The target is the large ribosomal subunit protein uL18 from Verrucomicrobiota.

Target sequence: MKLSKKKELSQKRRWRIRKKVNGTGDRPRVCVRFTNKNIHAQCIDDEKSHTLLGIATTHSDYKDILPNVGGAEKFGSAFGSKIKGAGVSSIVFDRAGRKYHGCVKAFADALRKEGLQF

Starting nanobody, numbered sequentially along its chain: DVQLQESGGGLVQAGGSLRLSCAASGSIDDAIVVGWWRQAPGKEREFVARIGPGGVIYLADSVKGRFTISIDSAENTLALQMNRLKPEDTAVYYCFAIDDRLYWGQGTQVTVSS

Predicted starting complex, target first:
Amino acid sequence: MKLSKKKELSQKRRWRIRKKVNGTGDRPRVCVRFTNKNIHAQCIDDEKSHTLLGIATTHSDYKDILPNVGGAEKFGSAFGSKIKGAGVSSIVFDRAGRKYHGCVKAFADALRKEGLQF
Amino acid sequence: DVQLQESGGGLVQAGGSLRLSCAASGSIDDAIVVGWWRQAPGKEREFVARIGPGGVIYLADSVKGRFTISIDSAENTLALQMNRLKPEDTAVYYCFAIDDRLYWGQGTQVTVSS
């Protein structure tokens, strides 16, 4: 009973988080992570539990993009272009609880400039 | 670089069927996303269908139940089966693939007459 109840409470917490930020095939979830050296982003269909597209500055195509405001803008433009090309026009942007400013804002603004609605 | 070439377009009466094919110069299975867009005269391009990672298929609402998208790995082609065609399906159909970048075909004309 203790392990079952603990597992149940953990599952309910994850469900509440997903209800607030949940992507679909028509309106996938885009999330971004800034580390000291890199930027990582994913475009996710939570209903199918699949990543539609992923991008990272660890890849040779993007290695010159720094994890700062200017880099976030460039990275967001590149990713936004791929997402649009896949037939996606509307997304759910997931800041992972972070404040909407700085690099996260620059990335999101670049996605909007590419024509993604959110 | 991946080269894409569409074929199978043509003139068909409303209610008819057509099957489009897209041949790829590289392995189509190596692409992350493959699919179809279309452009009617005087309109912007419209998404039609895609196959993404895990084989997950998405179809535009306007074509659900009428169009089927598939990959033939043996022939290295992407196909679009179009049934119950309507005059509003008249467009140039473009194959696309996403891997390191976004690749487009040259397009094939589909004309649906009343």
């Amino acid at each position: 009973m203790k392990l079952s109840k603990k597992k149940e409470l953990s599952q309910k917490r994850r469900w509440r988080i997903r209800k607030k930020v949940n992507g679909t095939g028509d309106r996938p979830r885009v999330c971004v992570r800034f580390t000291n050296k890199n930027i990582h982003a994913q475009c996710i269909d939570d209903e199918k539990s699949h990543t539609l597209l992923g991008i990272a500055t660890t890849h040779s195509d993007y290695k010159d993009i720094l994890p700062n405001v200017g880099g976030a803008e460039k990275f967001g433009s590149a990713f936004g272009s791929k997402i649009k090309g896949a037939g996606v026009s509307s997304i759910v942007f997931d800041r992972a609880g972070r404040k909407y400013h700085g690099c996260v804002k620059a990335f999101a603004d670049a996605l909007r400039k590419e024509g993604l609605q959110f | 670089d991946v080269q894409l070439q569409e074929s199978g377009g043509g003139l068909v009466q409303a209610g008819g069927s057509l099957r489009l094919s897209c041949a790829a110069s590289g392995s189509i299975d190596d692409a992350i996303v493959v699919g179809w867009w279309r452009q009617a005269p005087g309109k912007e391009r419209e998404f039609v269908a895609r196959i993404g990672p895990g084989g997950v298929i998405y179809l535009a609402d306007s074509v659900k139940g009428r169009f089927t998208i598939s990959i033939d790995s043996a022939e290295n082609t992407l196909a679009l089966q179009m049934n119950r065609l309507k005059p509003e399906d008249t467009a140039v159909y473009y194959c696309f693939a996403i891997d390191d970048r976004l690749y487009w075909g040259q397009g094939t004309q589909v004309t649906v007459s009343s």

Every structure and outcome here is computed, and none comes from measurement.

Problem. The binder's Phe96 and Ile98, in CDR3, both pack against target Ala86, and Ile98 also meets target Lys82. What do the mutations F96Y and I98L do together?

Solution. The mutant scores far below the parent sequence, and the model cannot place it reliably. The added hydroxyl or the shifted branch may spoil a close fit on the target's helix.

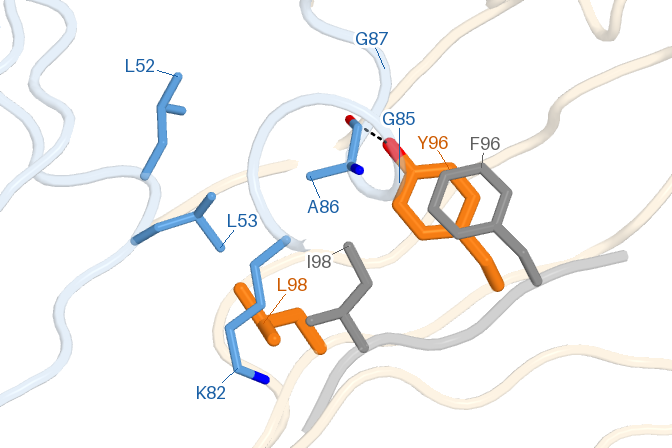
F96Y and I98L near target Lys82 and Ala86, with old side chains gray, new ones orange and target residues blue. Throughout, dashed lines are the polar contacts of just the one model drawn; some don't hold up in repeat predictions, and the text doesn't count them.

Problem. The binder's Gly54, in CDR2, only grazes target His50. How does G54H fare?

Solution. The prediction is essentially unchanged, and the parent stays. The histidine finds no lasting contact, so it probably points into solvent.

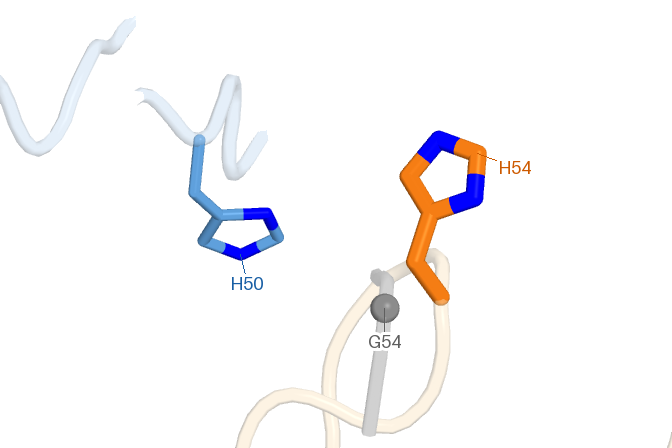
G54H beside target His50.

Problem. The binder's Arg50, in CDR2, hydrogen-bonds to the backbone of target Gly25 and Ala86 and packs on target Leu52. What if R50S is combined with G54I, at the glycine skimming target His50?

Solution. This mutant is far less likely to bind, by the model, and has no dependable pose. Serine is too short to bridge those two backbone sites, a likely cause, though the isoleucine may contribute.

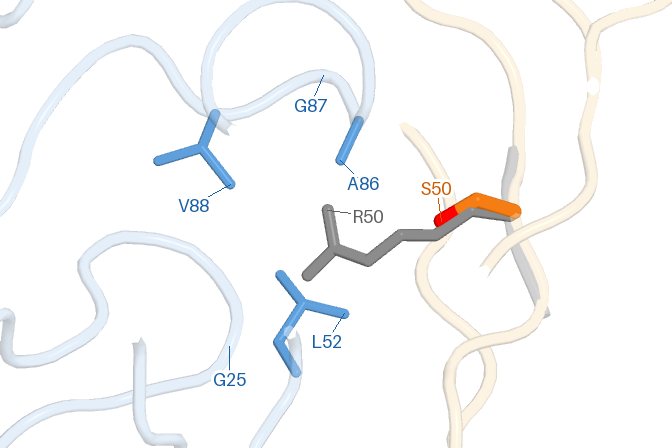
R50S, overlaid on the parent's pose, near target Gly25, Leu52 and Ala86.

Problem. R50L replaces the arginine linking target Gly25 and Ala86, and F96N replaces the ring lying on that alanine. What follows?

Solution. The pair comes out far behind in the prediction, with no clear placement. Leucine's side chain cannot donate hydrogen bonds and asparagine offers little nonpolar surface, so either could weaken the hold around target Ala86.

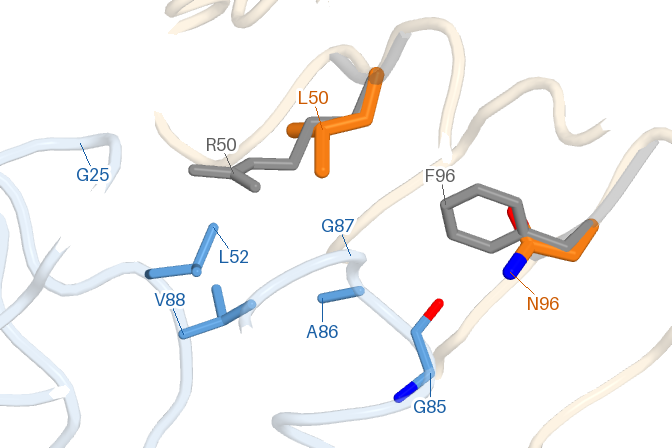
R50L and F96N, overlaid on the parent's pose, around target Gly25 and Ala86.

Problem. The binder's Arg50 bonds to target Gly25, and its Tyr58, also in CDR2, packs there. What happens with R50V and Y58R?

Solution. The result is a much poorer predicted binder, whose position is uncertain. An arginine at 58 apparently cannot stand in for the one at 50, and the aromatic ring is gone too.

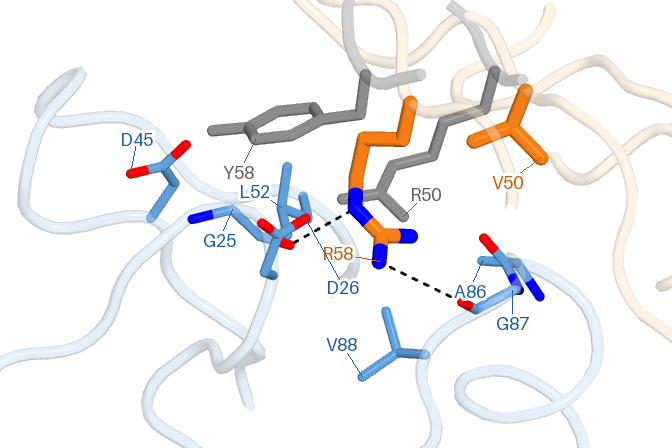
R50V and Y58R near target Gly25, Asp26 and Ala86.

Problem. The binder's Gly54 brushes target His50, and its Leu102, in CDR3, rests on target Gly85. How do G54S and L102M compare with the parent?

Solution. They score about level with it and are not kept. Serine makes no steady contact, while methionine takes over the packing on Gly85. Binder Val33, Ile98 and Asp100 gain contacts with target Leu52, Leu53 and Lys82, respectively, without evident benefit.

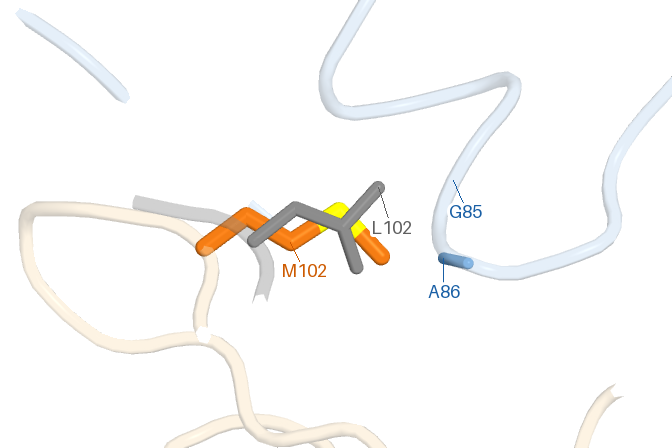
L102M beside target Gly85 and Ala86.

Problem. R50K changes the binder's link to the backbone of target Gly25 and Ala86, and F96I changes its packing on Ala86. What does the model make of them?

Solution. It scores the mutant far below the parent and settles on no pose. Lysine keeps the charge but lacks arginine's broad fan of hydrogen-bond donors, and isoleucine lacks a flat ring. Either difference could matter.

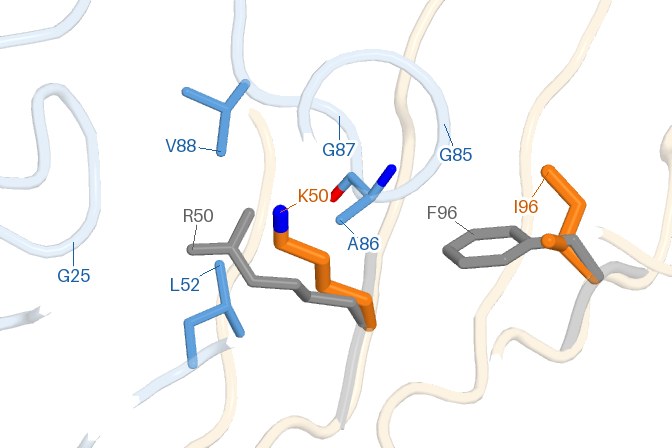
R50K and F96I, overlaid on the parent's pose, near target Gly25 and Ala86.

Problem. The binder's Phe96 lies on target Ala86, and its Asp100, in CDR3, sits near the like charge of target Asp61. What comes of F96Y with D100E?

Solution. Binding is far less likely, by the model, and the docking is unreliable. Glutamate retains the negative charge. Both mutants carrying F96Y fall far behind, which casts suspicion on the hydroxyl without isolating it.

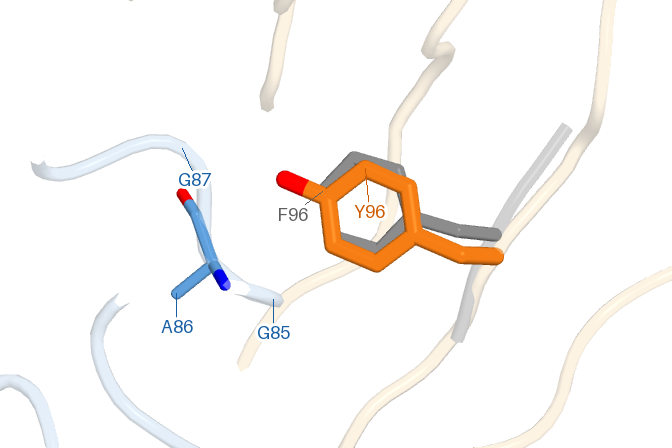
F96Y near target Gly85, Ala86 and Gly87.

Problem. In CDR2, the binder's Val56 packs on target Lys48 and His50, and its Tyr58 on target Gly25. What is the effect of V56I and Y58A?

Solution. The mutant lands far behind in the prediction. Isoleucine keeps valine's contacts, but alanine loses touch with the target and the pose shifts. The missing ring, which may brace the binder, is the likelier cause.

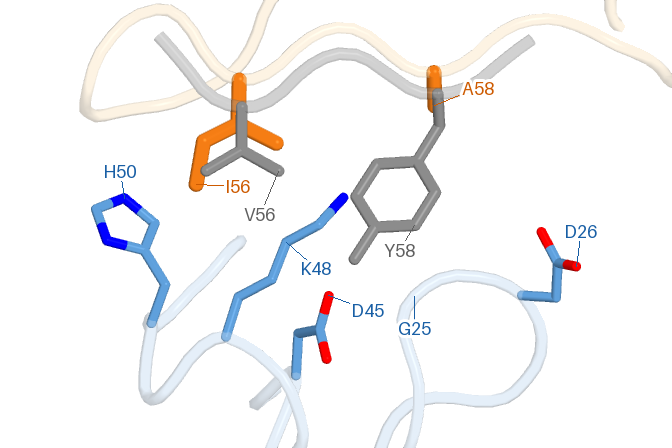
V56I and Y58A near target Gly25, Lys48 and His50.

Problem. The binder's Ile32, in CDR1, hardly reaches target Leu52 and Leu53, while its Tyr58 lies on target Gly25. How do I32Q and Y58F fare?

Solution. They come out ahead in the prediction, and this mutant becomes the parent sequence. Gln32 packs on target Leu53 and hydrogen-bonds to the backbone of target Gly54, while Phe58 covers target Gly25 and Asp26. Binder Val33 also gains target Leu52, and Ile98 gains target Gly85. An amide suits exposed strand backbone, though the two mutations' shares cannot be separated.

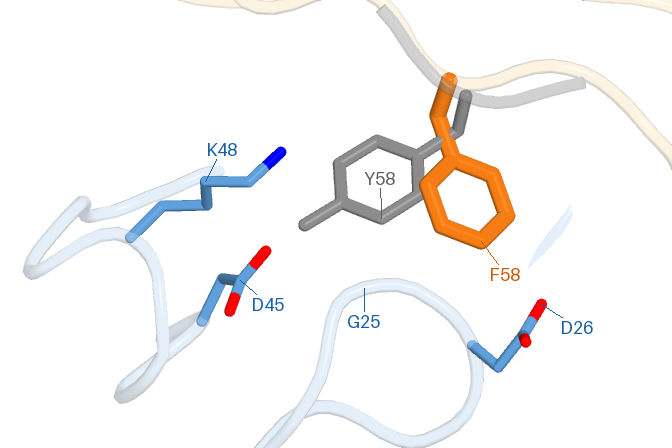
Y58F beside target Gly25 and Asp26.

Problem. The binder's Asp99, in CDR3, hydrogen-bonds through its backbone to target Lys82. What does D99W do?

Solution. The mutant scores much the same as the parent, which stands. The backbone bond survives, presumably because it needs no particular side chain. Binder Gln32 gains a bond to target Lys82, and Ile98 trades target Gly85 for Leu53.

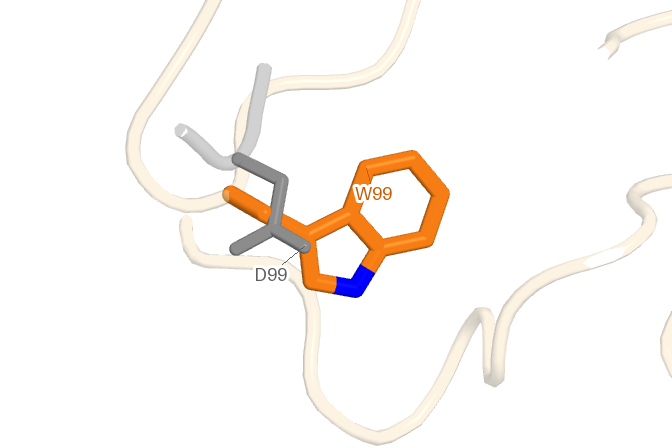
D99W, with no target residue close enough to be drawn.

Problem. The binder's Gly52, in CDR2, just touches target Leu52, and its Leu102 packs on target Gly85. What about G52R with L102R?

Solution. This is a poorer predicted binder, and it is dropped. Arg52 packs on target Thr51 and Leu52 and bonds to their backbone, and Arg102 does likewise with target Ser81. Binder Pro53 leaves target Leu52, while Ile98 gains target Leu53. The added contacts do not explain the decline, although confining two long, charged side chains may be costly.

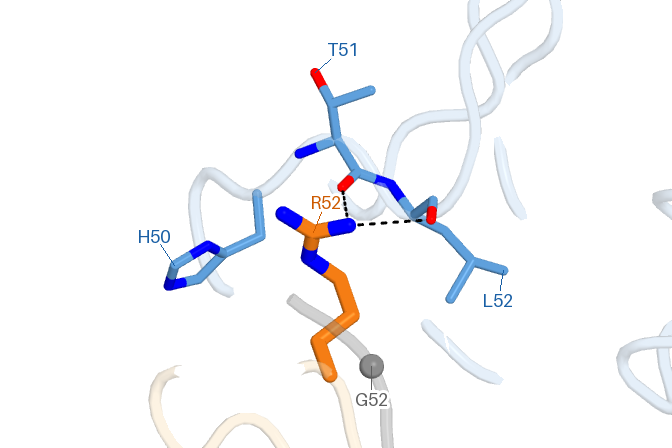
G52R near target His50, Thr51 and Leu52.

Problem. The binder's Phe58 covers target Gly25 and Asp26, and its Asp100 remains near target Asp61. What do F58Y and D100Y bring?

Solution. The mutant scores above the parent and replaces it. The restored Tyr58 keeps that packing and hydrogen-bonds to the side chain and backbone of target Asp26. Tyr100 packs on target Ile55, His59 and Tyr62, and its backbone bonds to target Tyr62 and Lys82. Binder Arg101 forms a salt bridge with target Asp61, and Ile98 gains target Leu53, while Leu102 leaves target Gly85. Trading repulsion for aromatic packing plausibly helps, as may the bonds at 58.

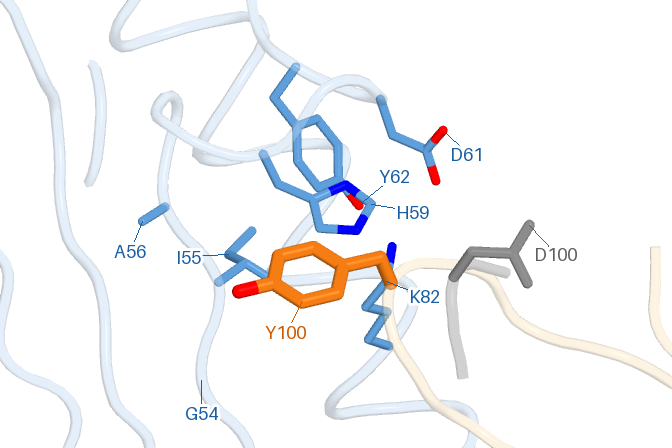
D100Y among target Ile55, His59, Asp61, Tyr62 and Lys82.

Problem. The binder's Gln32 packs on target Leu53 and bonds to target Gly54, while its Gly52 skims target Leu52. How does Q32Y with G52E compare?

Solution. It is less likely to bind, by the model, so the parent holds. Tyr32 has no steady contact. Glu52 bonds to target His50 and packs on it and Leu52, but sits near the negative charge of target Asp45. The lost glutamine contacts and the repulsion could both count.

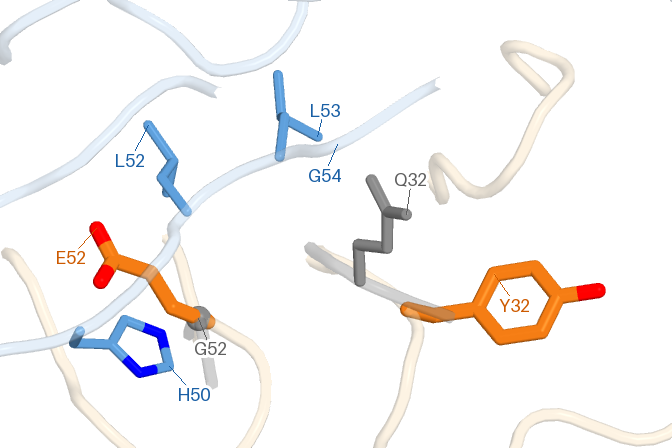
Q32Y and G52E along the target strand from His50 to Gly54.

Problem. The binder's Ile98 now packs on target Leu53, Lys82, Gly85 and Ala86, while its Asp99 only brushes Lys82. What results from I98L and D99F?

Solution. The mutant falls behind in the prediction and is set aside. Leu98 keeps only target Leu53, and Phe99 makes no lasting contact. Binder Gln32 and Val33 stop packing on target Leu53, and Tyr100 loses its backbone bond to target Tyr62. Since tryptophan was tolerated at 99 in an earlier parent, leucine's shape is the stronger suspect.

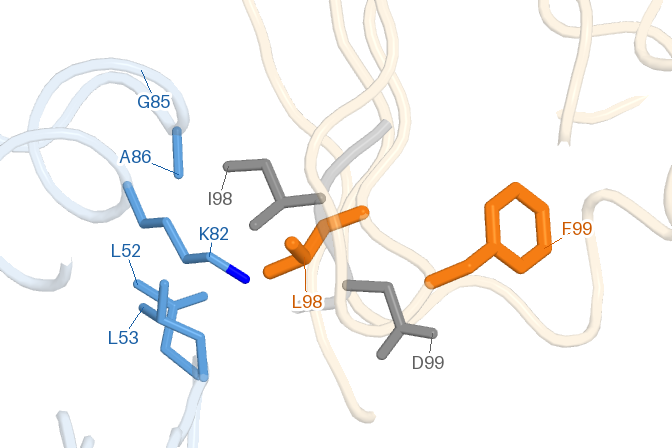
I98L and D99F near target Leu53, Lys82 and Ala86.

Problem. The binder's Pro53, in CDR2, packs on target Leu52. What does P53G do?

Solution. It gives a better predicted binder and becomes the parent sequence. Glycine only grazes target His50, so contacts do not explain the gain. A more flexible backbone may let the loop settle.

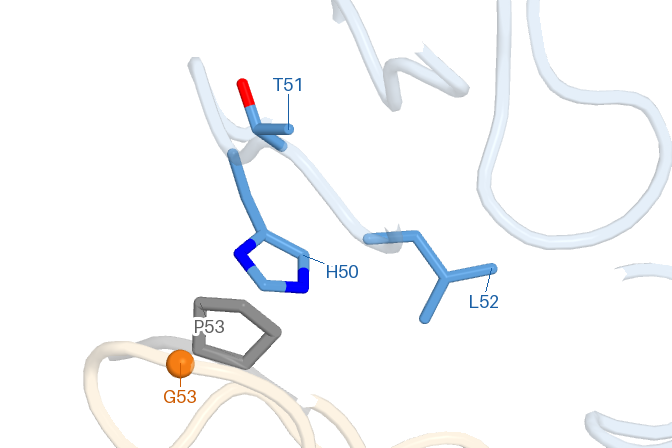
P53G near target His50, Thr51 and Leu52.

Problem. The binder's Arg50 bonds to the backbone of target Gly25 and Ala86 and packs on target Leu52 and Ala86. How does R50Q fare?

Solution. The mutant scores far below the parent, with no trustworthy pose. This lone mutation shows that the prediction depends on the arginine. Its reach and multiple donors are the likely reason, which fits the serine, leucine, valine and lysine mutants too.

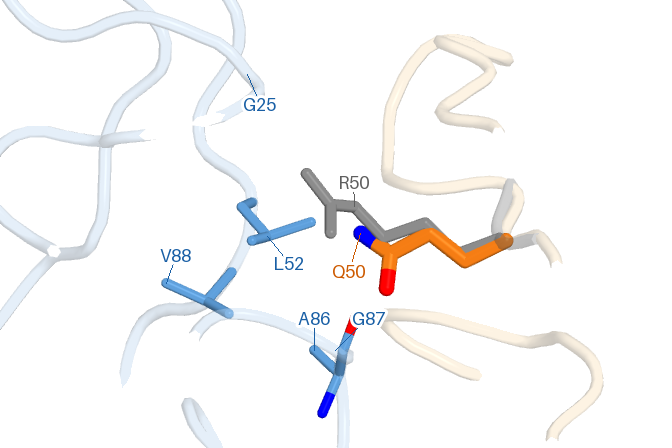
R50Q, overlaid on the parent's pose, near target Gly25, Leu52 and Ala86.

The best design carries I32Q, P53G and D100Y. It comes out far ahead of the starting nanobody in the prediction, with a confidently modelled interface.

Final sequence: DVQLQESGGGLVQAGGSLRLSCAASGSIDDAQVVGWWRQAPGKEREFVARIGGGGVIYLADSVKGRFTISIDSAENTLALQMNRLKPEDTAVYYCFAIDYRLYWGQGTQVTVSS

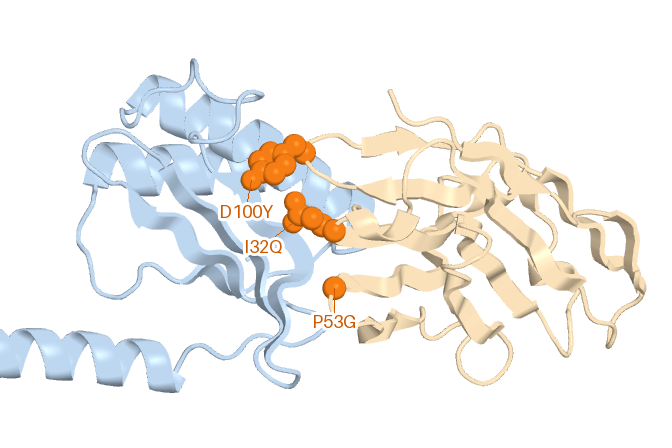
The final complex, with the target pale blue, the binder pale orange and side chains that differ from the start as orange spheres.

Against this target, the predictions favor arginine at binder position 50, bridging the backbone of target Gly25 and Ala86. They favor close nonpolar packing on target Gly85 to Gly87 by Phe96, Ile98 and the framework residues Trp37 and Phe47, though the last two are never varied. Along the target's His50 to Gly54 strand, the favored design places an amide at 32 and valines at 33 and 56, with flexible glycine at 53. It has an aromatic ring at 58 against target Gly25 and Asp26, and tyrosine at 100 against target Ile55, His59 and Tyr62, letting binder Arg101 pair with target Asp61.

Binder positions 54 and 99 appear tolerant but offer no predicted gain. The clearest thing to avoid is replacing Arg50. On the evidence of paired mutations, the predictions also disfavor changing Phe96 or Ile98, removing the ring at 58, placing large charged residues at 52, and keeping a negative charge at 100.